Mutating a nanobody against a threonine/serine exporter family protein

The target is a threonine/serine exporter family protein from Enterocloster aldenensis.

Target sequence: MEVSRYLDLFVDIGQAMLEAGAGIHRVEDTIYRLCGAYGLGRADIFAIRSLILVTIREDTGKSYTDSRRIYGIGTNMARLEELNALSRYICRERPEAAEIDSEKGRMRGEEDEGKI

Starting nanobody, numbered sequentially along the chain: QVQLVESGGGLVQAGGSLRLSCAASGRTPIIFEYGWFRQAPGKEREIVGAIIAIFEITYYADSVRGRVTISRDYAQNTVYLQMNSLKPEDTAVYYCAASTILSTRVSTDEDEYRYWGQGTQVTVSS

Structure prediction before any mutation:
């Protein structure tokens, strides 16, 4: 599902920003702008230090919700600058996102890495 | 556009280590995923590992798991492949590849990597 693919990507960006020390308003604004750039529908974004929750509602009435538990927040200004620059690039250029159902060997890296 | 240059290859004895580097140049498009591939004589090119840079998500092929690590230096726009406990079967030309496709999942399909370096030879002697 195209909406779910983009929602997952954008919540991952917001999570990375929050973990790097971005303010809550910045995280919510970034996700909102990303959703708007790709025309995903009406987005309601709620973030606190421990949780990001996003709901997208399409005109059809169909809704998509993603949530992300945040376990640790640090301060990493270099990473935050990278994430801000990348989010602006994504909003401007709207690069293609990978198909979720591809049989071309897409793998979830985190499952293979485990927690360290 | 994007140009990738590998370095750090060479001759090493079995059990040794090497660190390969992949320097990316060009300002656009922005690279979201780097892959390391290798091709041994007479074999098809295979993935070694990959990293989705923005999310720091890594993947390693089973043949090298536990022996390699991918890391990056954002300031220098460089990705590294640290290889330890090298074996003669690791002898190959190693390629850095890049993708501008957004994903939270690593691609093991070389066709999804648009930009490729020229490769660097790694030779592991017994």
């Amino acid at each position: 599902m195209e909406v779910s693919r983009y929602l997952d990507l954008f919540v991952d960006i917001g999570q990375a920003m929050l973990e790097a020390g971005a303010g809550i308003h910045r995280v919510e604004d970034t996700i909102y702008r990303l959703c708007g750039a790709y025309g995903l529908g009406r987005a309601d974004i709620f973030a606190i230090r421990s949780l990001i929750l996003v709901t997208i509602r399409e005109d059809t009435g169909k809704s998509y919700t993603d949530s992300r538990r945040i376990y640790g927040i640090g301060t990493n200004m270099a990473r935050l600058e990278e994430l801000n620059a990348l989010s602006r690039y994504i909003c401007r250029e709207r690069p293609e996102a990978a198909e979720i159902d591809s049989e071309k060997g897409r793998m979830r890296g985190e499952e293979d890495e485990g927690k360290i | 556009q994007v140009q990738l240059v590998e370095s750090g290859g060479g001759l090493v004895q079995a059990g040794g280590s090497l660190r390969l580097s992949c320097a990316a140049s060009g300002r656009t498009p922005i690279i979201f995923e780097y892959g390391w591939f290798r091709q041994a004589p007479g074999k098809e090119r295979e993935i070694v590992g990959a990293i989705i840079a923005i999310f720091e998500i890594t993947y390693y092929a089973d043949s090298v798991r536990g022996r390699v690590t991918i890391s990056r230096d954002y300031a220098q726009n460089t990705v590294y492949l640290q290889m330890n406990s090298l074996k003669p079967e690791d002898t190959a030309v190693y390629y850095c590849a890049a993708s501008t496709i957004l994903s939270t999942r690593v691609s093991t399909d070389e066709d999804e990597y648009r930009y490729w370096g020229q490769g660097t030879q790694v030779t592991v002697s017994s």

All structures and binding outcomes here are computed predictions, not measurements.

What do T104→S and S107→L do in the nanobody's CDR3 loop? The pair ranks far worse than the parent, the best design so far. In the parent, T104 hydrogen bonds to target D8 and rests against L9 and D12, while binder S107 touches target R106. Serine keeps the hydroxyl but loses a methyl, and leucine adds bulk. Either could be responsible, and the variant has no reliable pose to inspect.

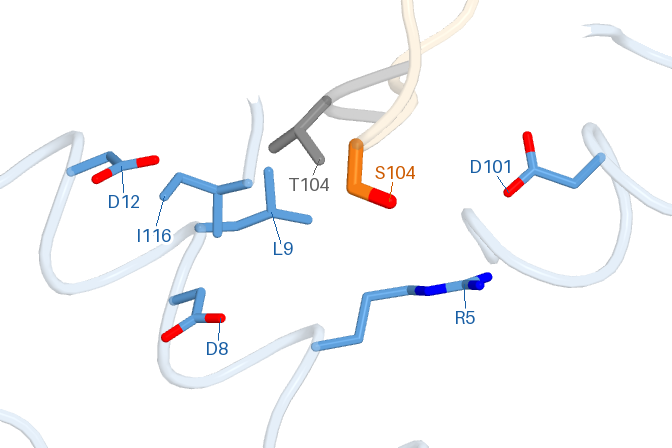
Binder T104→S near target D8, L9 and D12, with the old side chain gray, the new one orange and target residues blue. The close-ups each come from a single predicted structure, whose polar contacts are dashed; some don't hold up in repeat predictions, and the text doesn't count them.

How does I101→W fare in the same loop? It ranks lower. The parent's isoleucine lies against target A98, where a broad indole ring may fit poorly, though the new contacts are uncertain.

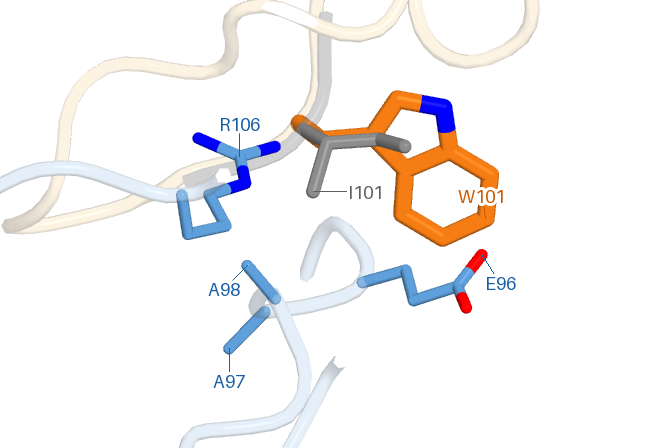
Binder I101→W, overlaid on the parent's pose, near target E96, A97 and A98.

What about F55→Y with I57→H in CDR2? Predicted binding is greatly impaired. Binder F55 sits against target L9, D12 and I13, whereas I57 only grazes target G109. An added hydroxyl may be unwelcome on that largely nonpolar helical patch, but without a dependable pose or separate mutations, this remains a guess.

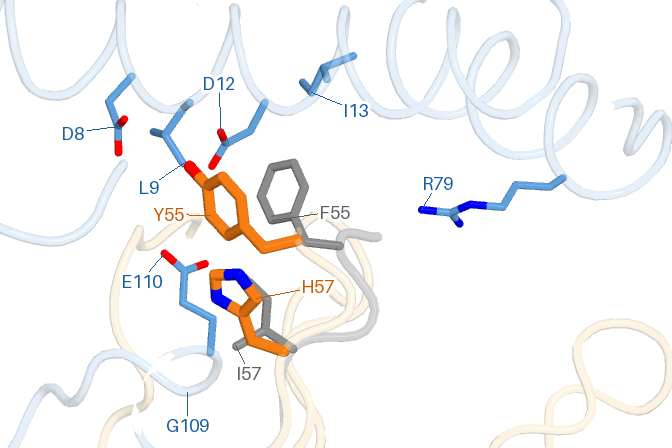
Binder F55→Y and I57→H on the parent's pose, near target L9, D12, I13 and G109.

Does E33→D in CDR1 make a difference? Yes, it ranks worse. Binder E33 forms a salt bridge with target R106. Aspartate keeps the charge but is one carbon shorter, so reach may be the problem, although the variant cannot be placed with confidence.

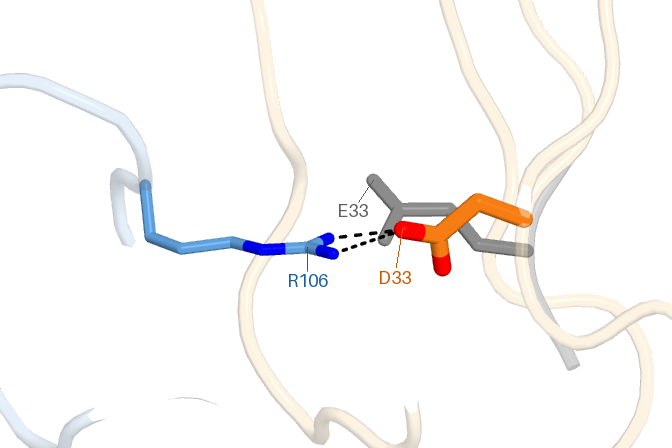
Binder E33→D beside target R106.

What happens with I54→K in CDR2 and S103→D in CDR3? The design ranks far lower. Binder I54 nestles against target L83 and L86, its backbone hydrogen bonding to R79, and binder S103 hydrogen bonds to target R106. Burying lysine among leucines could be costly, but the pose is unresolved and the aspartate may contribute too.

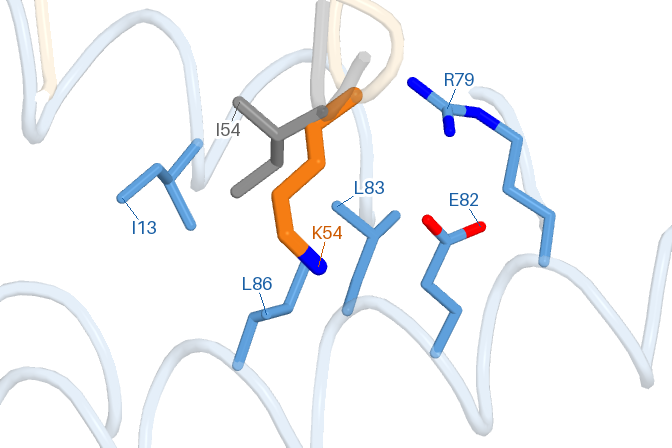
Binder I54→K on the parent's pose, among target R79, E82, L83 and L86.

How does CDR3 take V106→E? This round ranks far worse. Binder V106 makes a backbone-to-backbone hydrogen bond with target M107. Glutamate could make that bond too, so the contact does not explain the drop, and no trustworthy pose emerges.

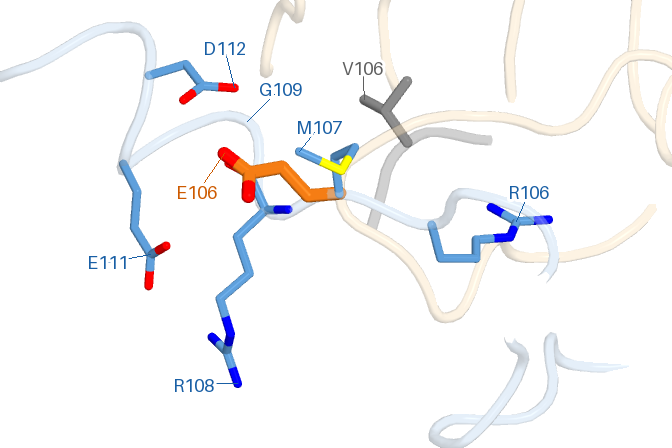
Binder V106→E on the parent's pose, near target M107, E111 and D112.

And V106→A together with D109→I? These are predicted to impair binding severely. Binder D109 only brushes target K104, and the variant's placement is unclear. Both replacements of V106 remove its branched side chain, which may help shape the loop, but alanine's effect is not isolated here.

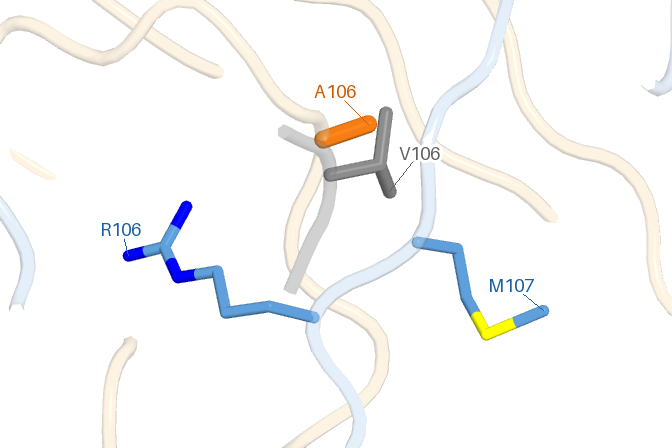
Binder V106→A on the parent's pose, beside target R106 and M107.

What does D109→V do alone? It ranks lower, with no settled pose. The aspartate's faint contact with target K104 hardly accounts for that. Perhaps this CDR3 position prefers a polar residue, which would also fit the isoleucine result.

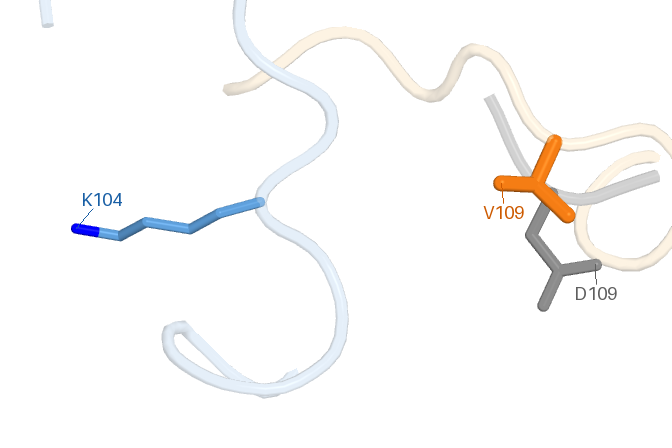
Binder D109→V beside target K104.

What follows from reversing a CDR3 charge with R105→D? The ranking falls steeply. Binder R105 lies along target I100, R106, M107 and R108 and hydrogen bonds to the I100 backbone. Aspartate would remove the repulsion with target R108 but is probably too short to span this loop. Its own contacts cannot be assigned.

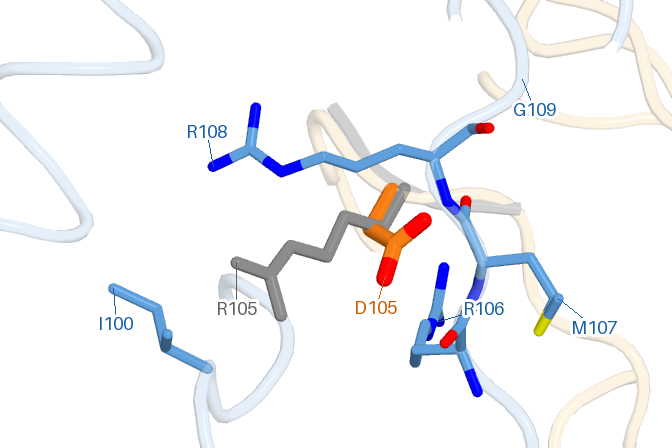
Binder R105→D on the parent's pose, near target I100, R106, M107 and R108.

How do S103→G and R105→G compare with the parent? They rank far worse, leaving the pose in doubt. Glycine offers neither the serine's hydroxyl for target R106 nor the arginine's long contact surface. It may also loosen CDR3, and these effects cannot be separated.

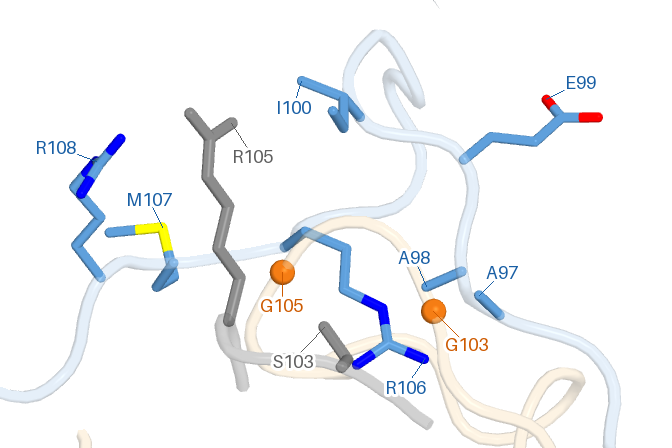
Binder S103→G and R105→G on the parent's pose, near target I100, R106 and M107.

What comes of A53→L in CDR2 with L102→F in CDR3? Predicted binding suffers heavily. Binder L102 fits among target L9, I90, P95 and A97 and pairs its backbone with that of A98, while binder A53 has no lasting target contact. Phenylalanine might crowd the pocket, or leucine might distort CDR2. The modelled complex is too uncertain to decide.

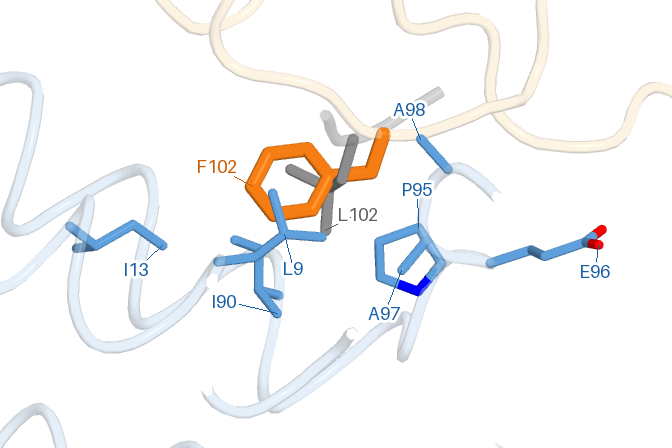
Binder L102→F among target L9, I90, P95 and A97.

Where does F55→D land? Far below the parent, and without a reliable pose. A small acid replaces the ring that covers target L9 and I13, and it would sit near the target's acidic D12. Together with the tyrosine round, this suggests the position favors a nonpolar side chain.

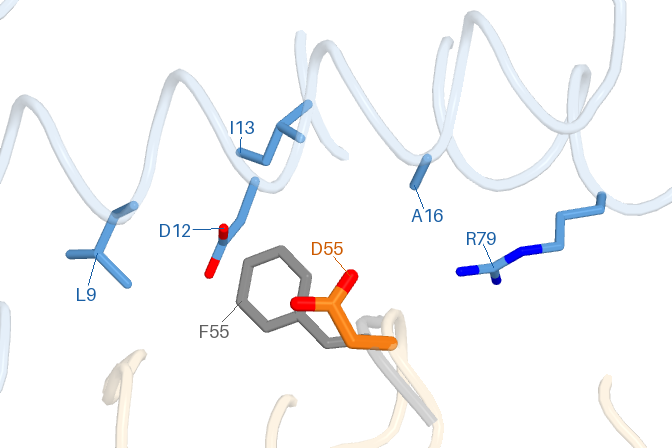
Binder F55→D on the parent's pose, near target L9, D12 and I13.

What about T58→H in CDR2 and T108→F in CDR3? They rank far lower, so the starting design remains the parent. Binder T58 scarcely meets target G109, but binder T108 sits against target G105 and hydrogen bonds to its backbone through both main chain and side chain. Losing that hydroxyl is a plausible cause, though histidine is untested alone and the new arrangement is unclear.

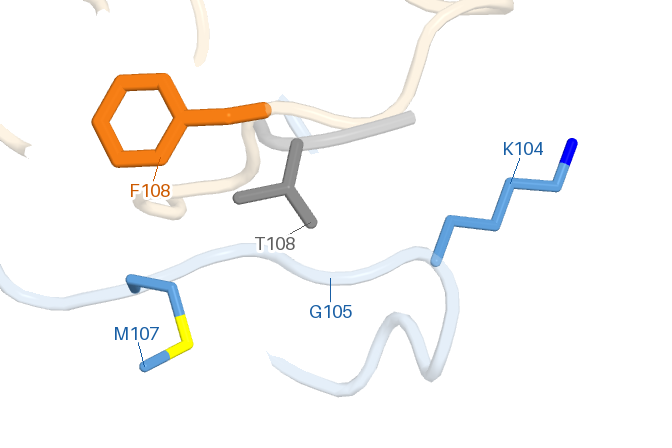
Binder T108→F on the parent's pose, near target K104, G105 and M107.

How does Y59→R fare in CDR2? It ranks better and becomes the parent. Arginine rests against target M107 just as tyrosine does, while some packing elsewhere disappears, including binder I54 against target L86. The contacts do not readily explain the gain, though a positive charge may suit the nearby target E110 and D112.

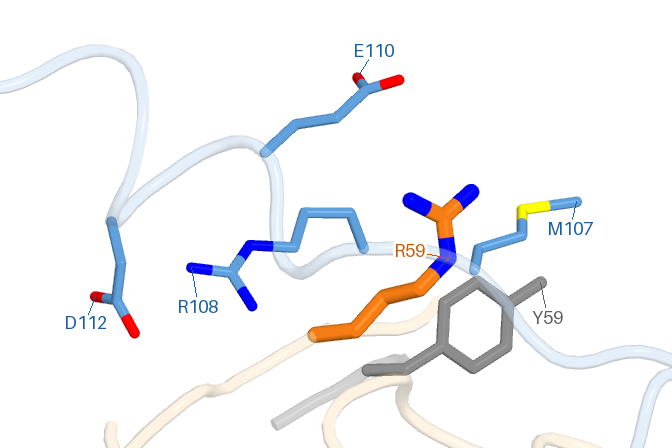
Binder Y59→R near target M107, E110 and D112.

What do F32→M in CDR1 and I54→M in CDR2 do to this parent? They are predicted to improve binding, and both carry forward. Binder position 32 keeps target L86 but gives up Y89. Position 54 retains its backbone bond to target R79 and its packing against E82 and L83, and regains L86. Flexible, nonpolar methionines may mold well to this helix, but neither earns the credit alone. Elsewhere, binder T58 gains a backbone bond with target E110, and binder L102 trades target L9 and I90 for P95.

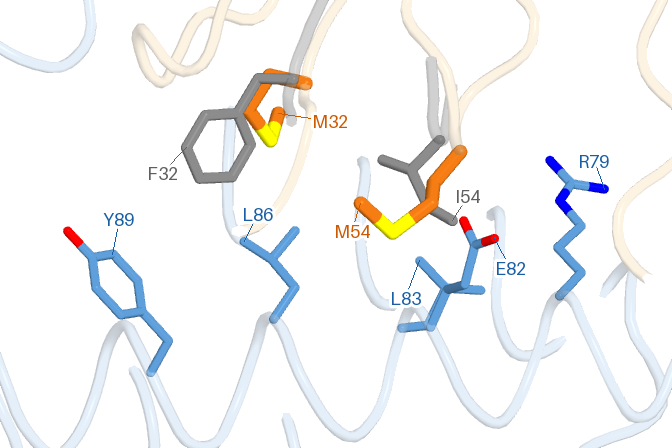
Binder F32→M and I54→M near target R79, E82, L83, L86 and Y89.

What happens with I57→K in CDR2 and I101→R in CDR3? The pair ranks higher and becomes the parent. Both isoleucines only skim the target, whereas K57 forms a salt bridge with target D12 and R101 leans on target A98. Binder L102 recovers target L9 and I90, while losses include the T58 backbone bond and binder E33's bridge to target R106. The new charge pairing may help, but the two mutations are only tested together.

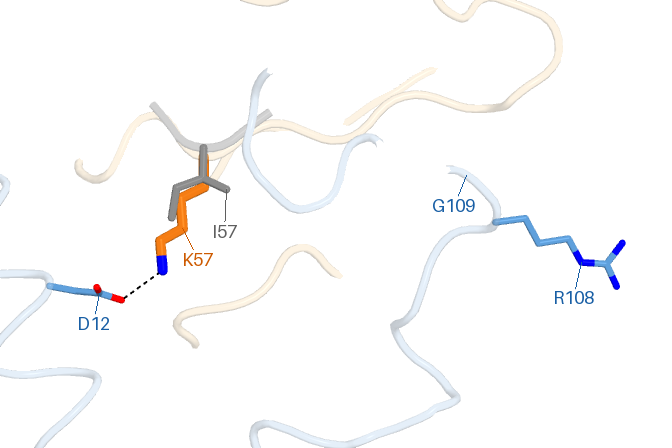
Binder I57→K near target D12, R108 and G109.

How do T104→R and R114→K fare in CDR3? They rank far worse, and the parent stays. R104 replaces threonine's hydrogen bond to target D8 with salt bridges to D8 and D12, but it also approaches the positive target R68. The pose shifts, and binder K57 loses its bridge to target D12. Binder position 114 makes no steady contact either way, so an oversized R104 competing with K57 is the likelier, though unproven, explanation.

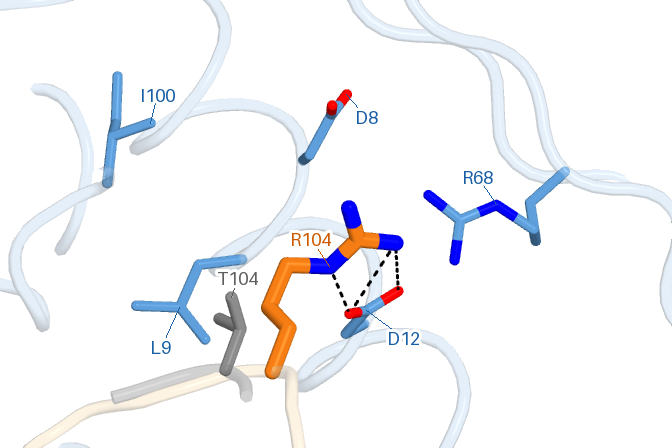
Binder T104→R near target D8, L9, D12 and R68.

The best design overall carries F32→M, I54→M, I57→K, Y59→R and I101→R. It ranks far better than the start, and its interface is predicted with confidence.

Final sequence: QVQLVESGGGLVQAGGSLRLSCAASGRTPIIMEYGWFRQAPGKEREIVGAIIAMFEKTRYADSVRGRVTISRDYAQNTVYLQMNSLKPEDTAVYYCAASTRLSTRVSTDEDEYRYWGQGTQVTVSS

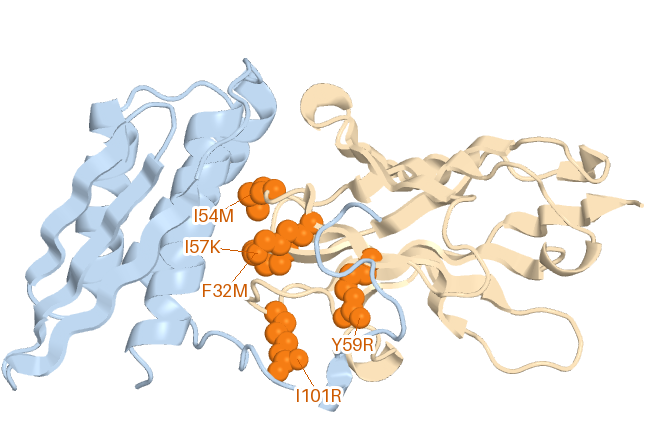
The whole final complex, with the target pale blue, the binder pale orange and the mutated side chains as orange spheres.

So what does this target want from a binder? The predictions favor nonpolar side chains over its helices: binder I30, M32 and M54 around target L86, F55 over target L9 and I13, and L102 in the pocket by target I90. Around these they favor complementary charges, with binder K57, R59 and R72 meeting target D12, D112 and E82 respectively, and binder E56 meeting target R79. In CDR3, they favor keeping the small hydrogen-bonding T104 and T108, the long R105 and the branched V106.

Among binder substitutions, the predictions argue against acids at 55, 105 or 106, a shorter acid at 33, tryptophan at 101 and valine at 109. Paired mutations also cast doubt on charge at 54 and extra bulk at 102, 104 or 108. Added salt bridges are no guarantee of better predicted binding, and they appear most useful where they leave the neighboring packing and the pose intact.